User: How does this minibinder sit on its target, the bacterial ribonuclease VapC?

Target: MDCQTDGGAGRSHGQGDLAPRTGRQEGAGTCAVSYSLDVNILLYASDKSNPLHTAASGFLQSCMAGSDLFYVAWPTVMGYLRIATHPSIFDEPLTTKEAMANVQTLLDLPHCRCLAEEDGFWETWRELLGETPVRGNLVPDAHLAALLRLHGVGTLYTHDRDFRRFDFLDVRDPLADS

Starting binder: NKRKEMLEKIIAILTAMIYAVIILREETQKMIREETNEEKKEKLRKLFRKLRDENFELQKEVRKVERELAQ

Modelled complex:
Amino acid sequence: MDCQTDGGAGRSHGQGDLAPRTGRQEGAGTCAVSYSLDVNILLYASDKSNPLHTAASGFLQSCMAGSDLFYVAWPTVMGYLRIATHPSIFDEPLTTKEAMANVQTLLDLPHCRCLAEEDGFWETWRELLGETPVRGNLVPDAHLAALLRLHGVGTLYTHDRDFRRFDFLDVRDPLADS
Amino acid sequence: NKRKEMLEKIIAILTAMIYAVIILREETQKMIREETNEEKKEKLRKLFRKLRDENFELQKEVRKVERELAQ
Repeated sequence: MDCQTDGGAGRSHGQGDLAPRTGRQEGAGTCAVSYSLDVNILLYASDKSNPLHTAASGFLQSCMAGSDLFYVAWPTVMGYLRIATHPSIFDEPLTTKEAMANVQTLLDLPHCRCLAEEDGFWETWRELLGETPVRGNLVPDAHLAALLRLHGVGTLYTHDRDFRRFDFLDVRDPLADS
Repeated sequence: NKRKEMLEKIIAILTAMIYAVIILREETQKMIREETNEEKKEKLRKLFRKLRDENFELQKEVRKVERELAQ
């Protein structure tokens, strides 16, 4: 199914926002001024067999329907494309065309921006690892954290608790109530 | 309630400031990409880092007010 046809045409604002801060009433004011999403949110939203699918899909729809600026990092996009099309990881893998269409839907949003390694990335990386040493399987997490730090993005929505090690990030779990 | 409304207004103002800083930071980064003089480029890098740091501080202030609002 092409993500562009999932009824995300921008006509409806709300899929019952399940964001972690229900007391803010996201529609009453800007709560998360700028934020990013972990790859797992995107993957769960694309995997109907996953028990977190409904919560992740609802949360992603609220991000797309809202007006708050949010960011996706190129490493996150590439990780999504690799995993969502992987026959050994997804029960029903997407075709590359389907996964790219899902990404395109996000990139077409006026309030979604993509983050790349820019001037100063390596310096930011060294600073981050000096504060929070990581190795092995945590290096991709630190890669995302360094991109967020470089670009001044202080909030990350993820179901993964490993990101809480990065002091500058306000790590929020949008799926905690699922 | 007047207190809740005031806190929401403070969040709105801080949010507008954060977006303004985001725009300035993005323009500064464009200037860095285009600048060929290394001395000027380094001055732009310092400005970019300052704007980044100010943006993080404003985000911290929003979170503090949000926690107060939730009480």

Expert: The structures and binding effects here are all computed, so they are plausible estimates rather than measurements. The binder uses two helices. On the first, T15, I18, Y19 and I22 cover target V33 and L69, while E26 and R33 pair with target R113 and E118. On the second, F56 lies against target R149, G152, V153, G154 and F168, flanked by hydrogen bonds from N55 and Q59 to the target backbone.

User: Call the best design so far the reference, and make each swap on that binder. On helix 2, R45 rests against target D119 and forms a salt bridge with it. Should I expect R45K to leave binding intact, or change it?

Expert: Expect a change for the worse. Lysine keeps the salt bridge but loses the packing, suggesting that arginine's broad tip supplies more than charge.

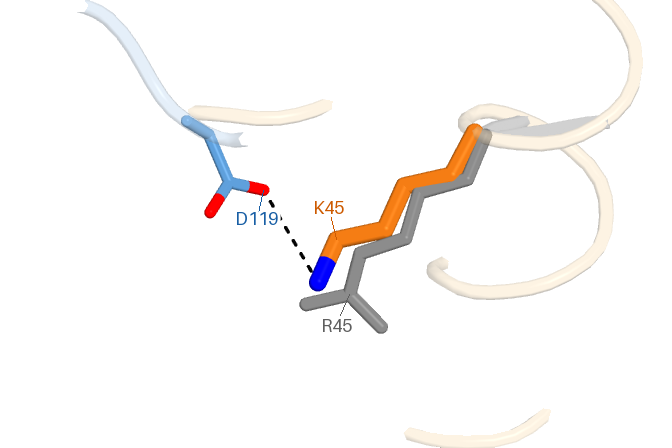
R45K near target D119, with the old binder laid onto the new pose, the old side chain gray, the new one orange and target residues blue. These views use one predicted model apiece and draw its polar contacts as dashes; the text follows the consensus of the predictions, so the two can differ.

User: Binder R52, on helix 2, leans on target L150. Does R52K strengthen predicted binding?

Expert: No, predicted binding gets weaker. The variant has no reliable pose, so its contacts cannot tell us why, but positive charge alone seems insufficient.

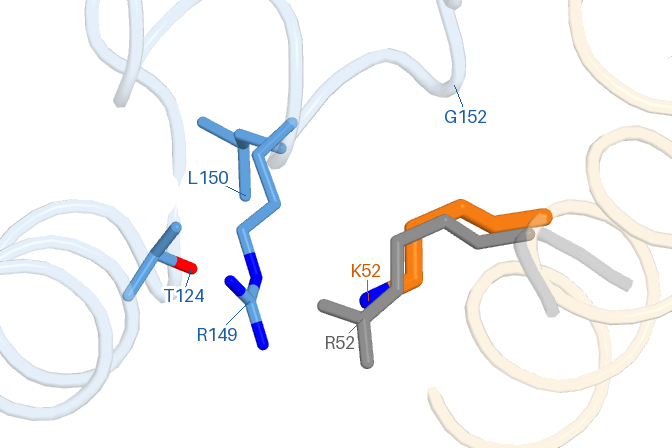
R52K with target T124, R149, L150 and G152.

User: Farther along helix 2, V62 only grazes target V33. Is V62F predicted to strengthen or weaken binding?

Expert: It is predicted to strengthen it, and becomes the reference. The phenylalanine settles against V33, probably spanning a gap to this hydrophobic loop residue that valine is too short to fill.

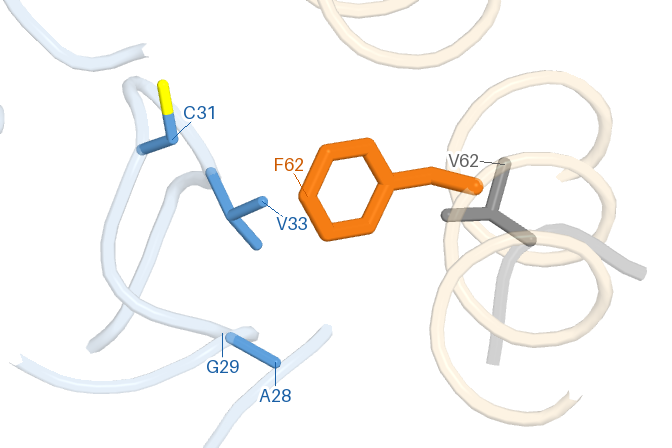
V62F with target A28, G29, C31 and V33.

User: On helix 1, R25 lies against target H151 and hydrogen-bonds to its backbone. Should I expect R25M to change binding?

Expert: Yes, the prediction is far better, and R25M joins V62F in the reference. Methionine only brushes target H151 and G152, so the contacts don't explain the gain. Possibly a neutral side chain is less costly to shield from water here.

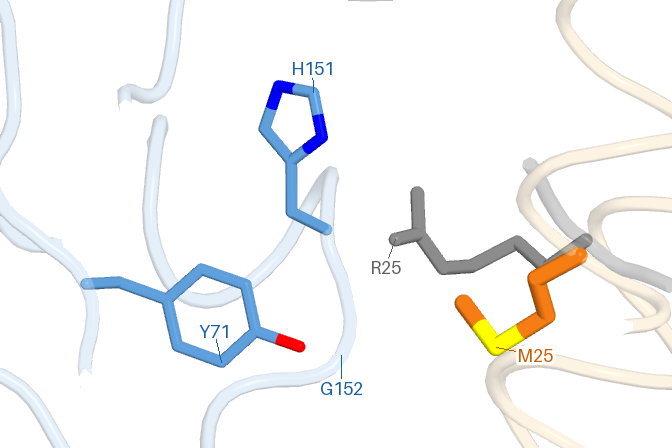
R25M with target Y71, H151 and G152.

User: Binder E38, on helix 2, has no lasting contact with the target. Does E38S strengthen modelled binding?

Expert: No, modelled binding stays about the same, so the swap is not kept. Serine doesn't engage the target either.

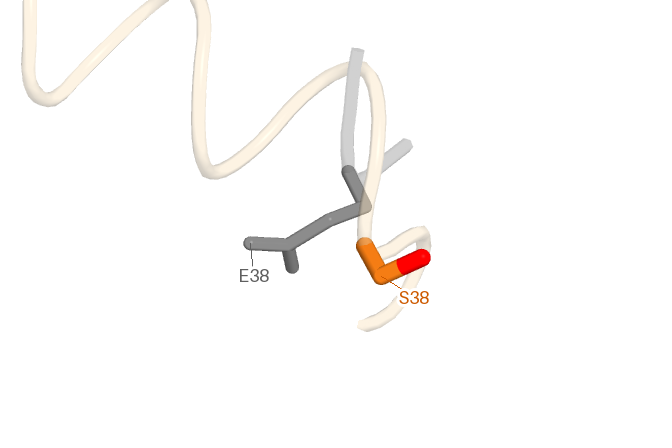
E38S, with no target residue near enough to draw.

User: K9, on binder helix 1, also lacks a consistent partner. Is K9Q predicted to strengthen or weaken binding?

Expert: Neither; predicted binding is much the same. Glutamine finds no partner, so removing this charge seems to matter little.

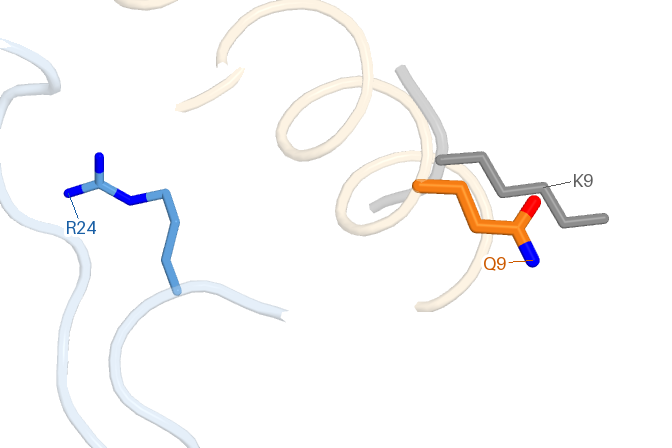
K9Q with target R24.

User: Should I expect K9R, at that same unengaged lysine, to leave binding intact?

Expert: Yes, expect it to stay intact. Despite its reach, arginine makes no stable contact, which fits a position outside the interface. K9 stays.

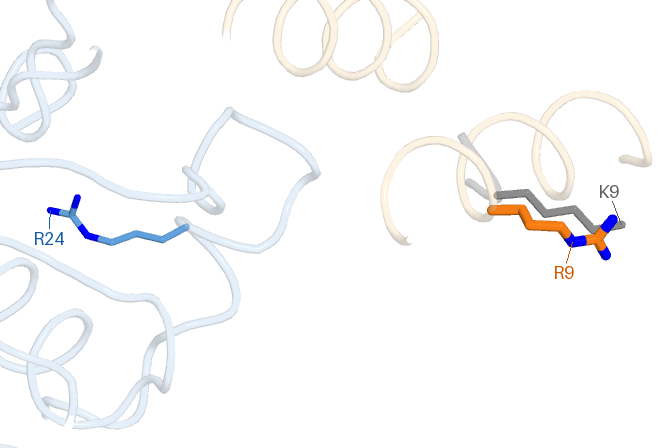
K9R with target R24.

User: In the reference, R49 on helix 2 forms a salt bridge with target E123. Does R49T strengthen computed binding?

Expert: No, computed binding stays about level, and the reference stands. Threonine makes no lasting contact. Elsewhere, binder T15 loses its packing against target V33, and binder Y19 its hydrogen bond to that residue's backbone. These contacts and the bridge may contribute little individually.

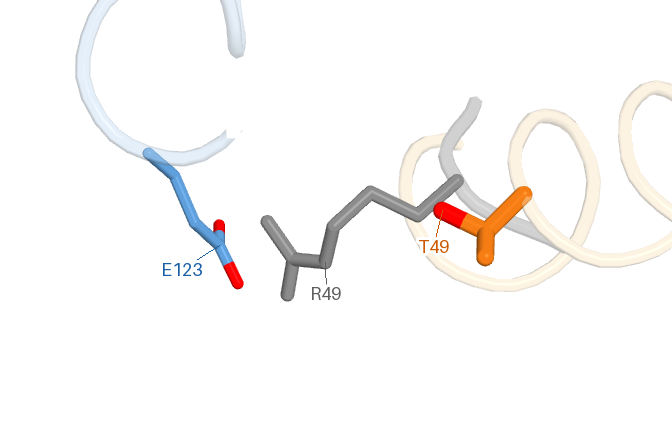
R49T with target E123.

User: R63, on helix 2, both lies against target D170 and pairs with its charge. Is R63F predicted to strengthen or weaken binding?

Expert: It is predicted to weaken it. Phenylalanine still touches D170, without the salt bridge. This step alone cannot separate the lost charge from a poor fit of the ring beside an acidic residue.

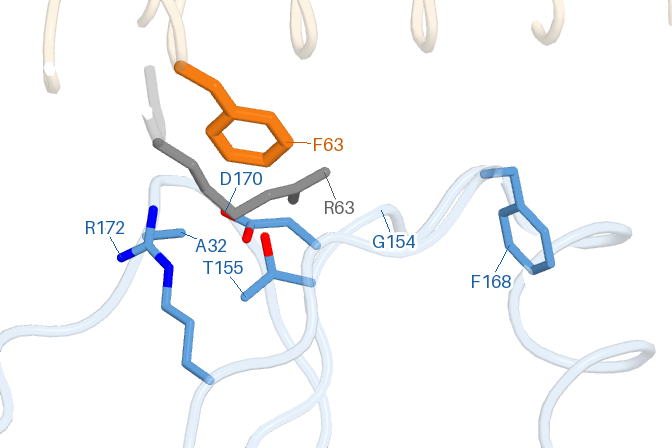
R63F with target A32, G154, T155, F168, D170 and R172.

User: Back at binder R52, which rests on target L150, should I expect R52D to leave binding intact, or change it?

Expert: Expect a large change for the worse. No dependable pose emerges, so any reason is tentative, but aspartate gives up arginine's reach and also reverses its charge.

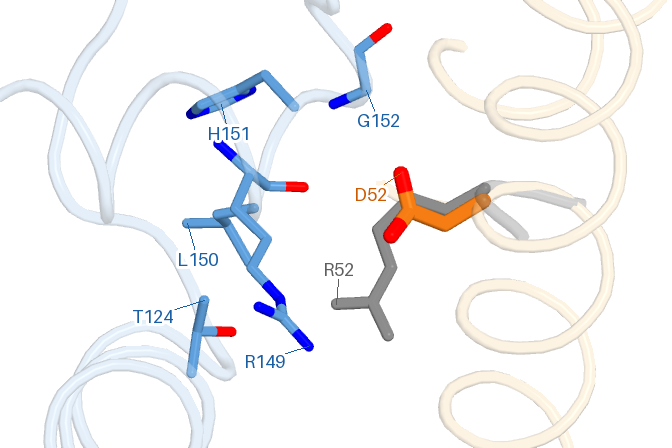
R52D laid onto the earlier design's pose, with target T124, R149, L150, H151 and G152.

User: Does R63I, replacing the arginine paired with target D170, strengthen predicted binding?

Expert: No, predicted binding stays about the same. Isoleucine touches D170 with no salt bridge, so the bridge looks dispensable, and phenylalanine's trouble is more likely its bulk or shape.

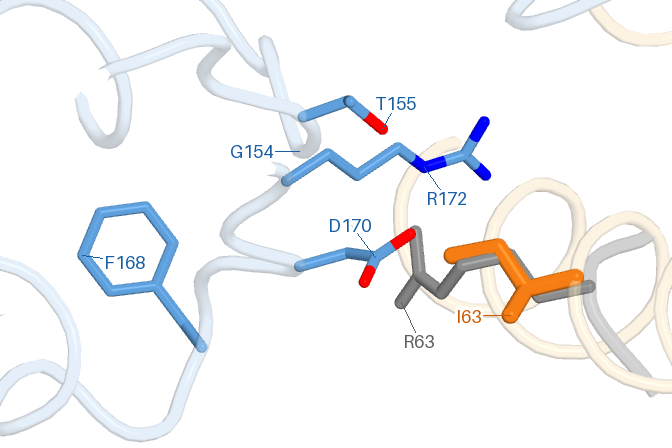
R63I with target G154, T155, F168, D170 and R172.

User: And is R63Q, at that same partner of D170, predicted to strengthen or weaken binding?

Expert: Neither; the prediction hardly moves, and R63 stays. Glutamine remains against D170 without the bridge, while binder N55 loses its hydrogen bond to target G152. The position apparently accepts polar and nonpolar side chains smaller than phenylalanine.

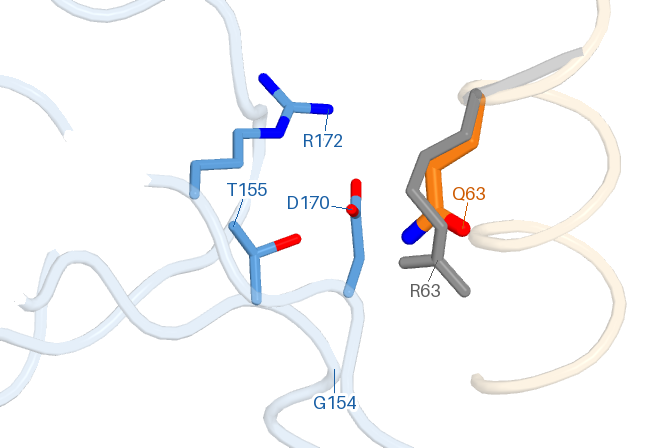
R63Q with target G154, T155, D170 and R172, the old binder laid onto the new pose.

User: F48, on binder helix 2, sits against target L150. Should I expect F48Y to leave binding intact, or change it?

Expert: Expect a change for the better, and the swap enters the reference. Tyrosine preserves the contact and adds a hydrogen bond to the L150 backbone. Its hydroxyl probably accounts for the gain by anchoring a ring that already fits.

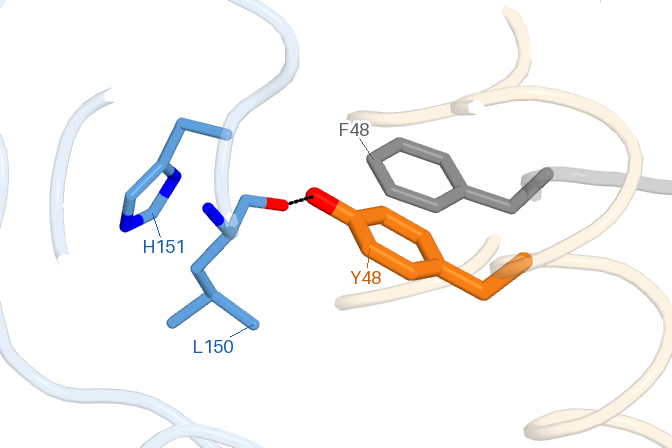
F48Y with target L150 and H151.

User: Binder R52 still leans on target L150 in this reference. Does R52Q strengthen modelled binding?

Expert: No, modelled binding gets weaker. Glutamine trades that packing for hydrogen bonds to the backbone of target R149 and L150. Binder Q29 gains a hydrogen bond to the target backbone at D119, while binder Y19 loses one at L69. Taken with lysine and aspartate, this suggests that the site favors arginine's long, flat-ended shape.

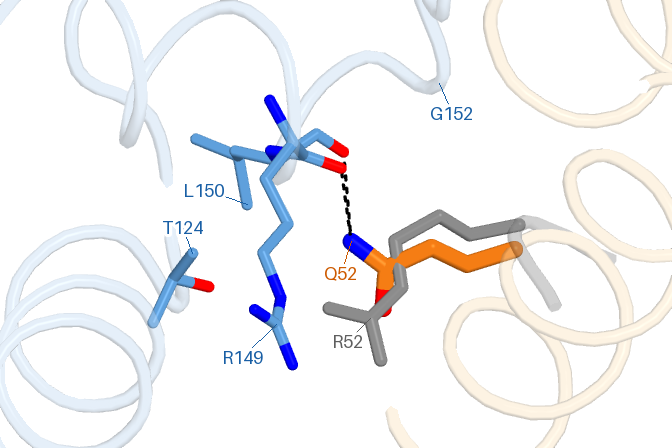
R52Q with target T124, R149, L150 and G152.

User: On helix 1, I18 presses against target V33. Is I18S predicted to strengthen or weaken binding?

Expert: Neither; predicted binding stays about the same, and I18 remains. Serine only skims target V33 and S34. Neighboring binder residues may cover this patch well enough without the isoleucine.

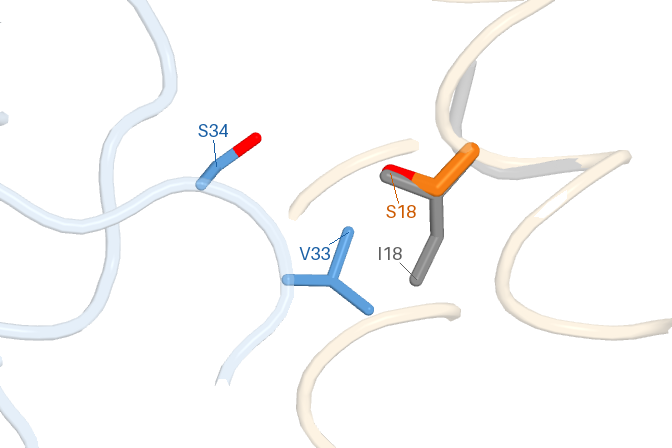
I18S with target V33 and S34.

User: Which design comes out best overall?

Expert: R25M/F48Y/V62F, which is predicted to bind far better than the start and has a confidently modelled interface. In this complex, binder F62 rests against target C31 rather than V33.

Final binder: NKRKEMLEKIIAILTAMIYAVIILMEETQKMIREETNEEKKEKLRKLYRKLRDENFELQKEFRKVERELAQ

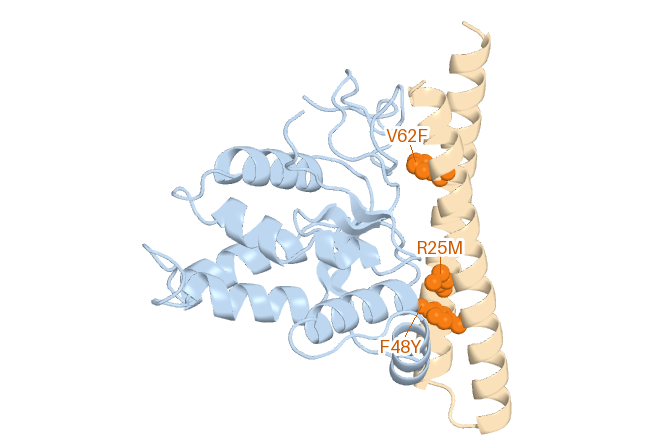
The final complex, with the target pale blue, the binder pale orange and the side chains changed by R25M/F48Y/V62F as orange spheres.

User: So what does this target want from a binder?

Expert: The predictions favor hydrophobic packing supported by hydrogen bonds to the target backbone. On the binder, that means phenylalanine at 62 to reach the target's C31 to V33 loop, tyrosine at 48 to both touch and hydrogen-bond to target L150, and methionine over arginine at 25, near target H151.

Binder Y19, I22 and F56 supply further packing, N55 and Q59 bond to the target loop around G152, and E26, R33 and E66 pair with target R113, E118 and R172. No swap tests these, so their importance is inferred from the pose.

The predictions also favor keeping arginine at binder positions 45 and 52. They argue against lysine at either, against glutamine and especially aspartate at 52, and against phenylalanine at 63. Positions 9, 18, 38 and 49 tolerate the swaps tried, with no predicted gain.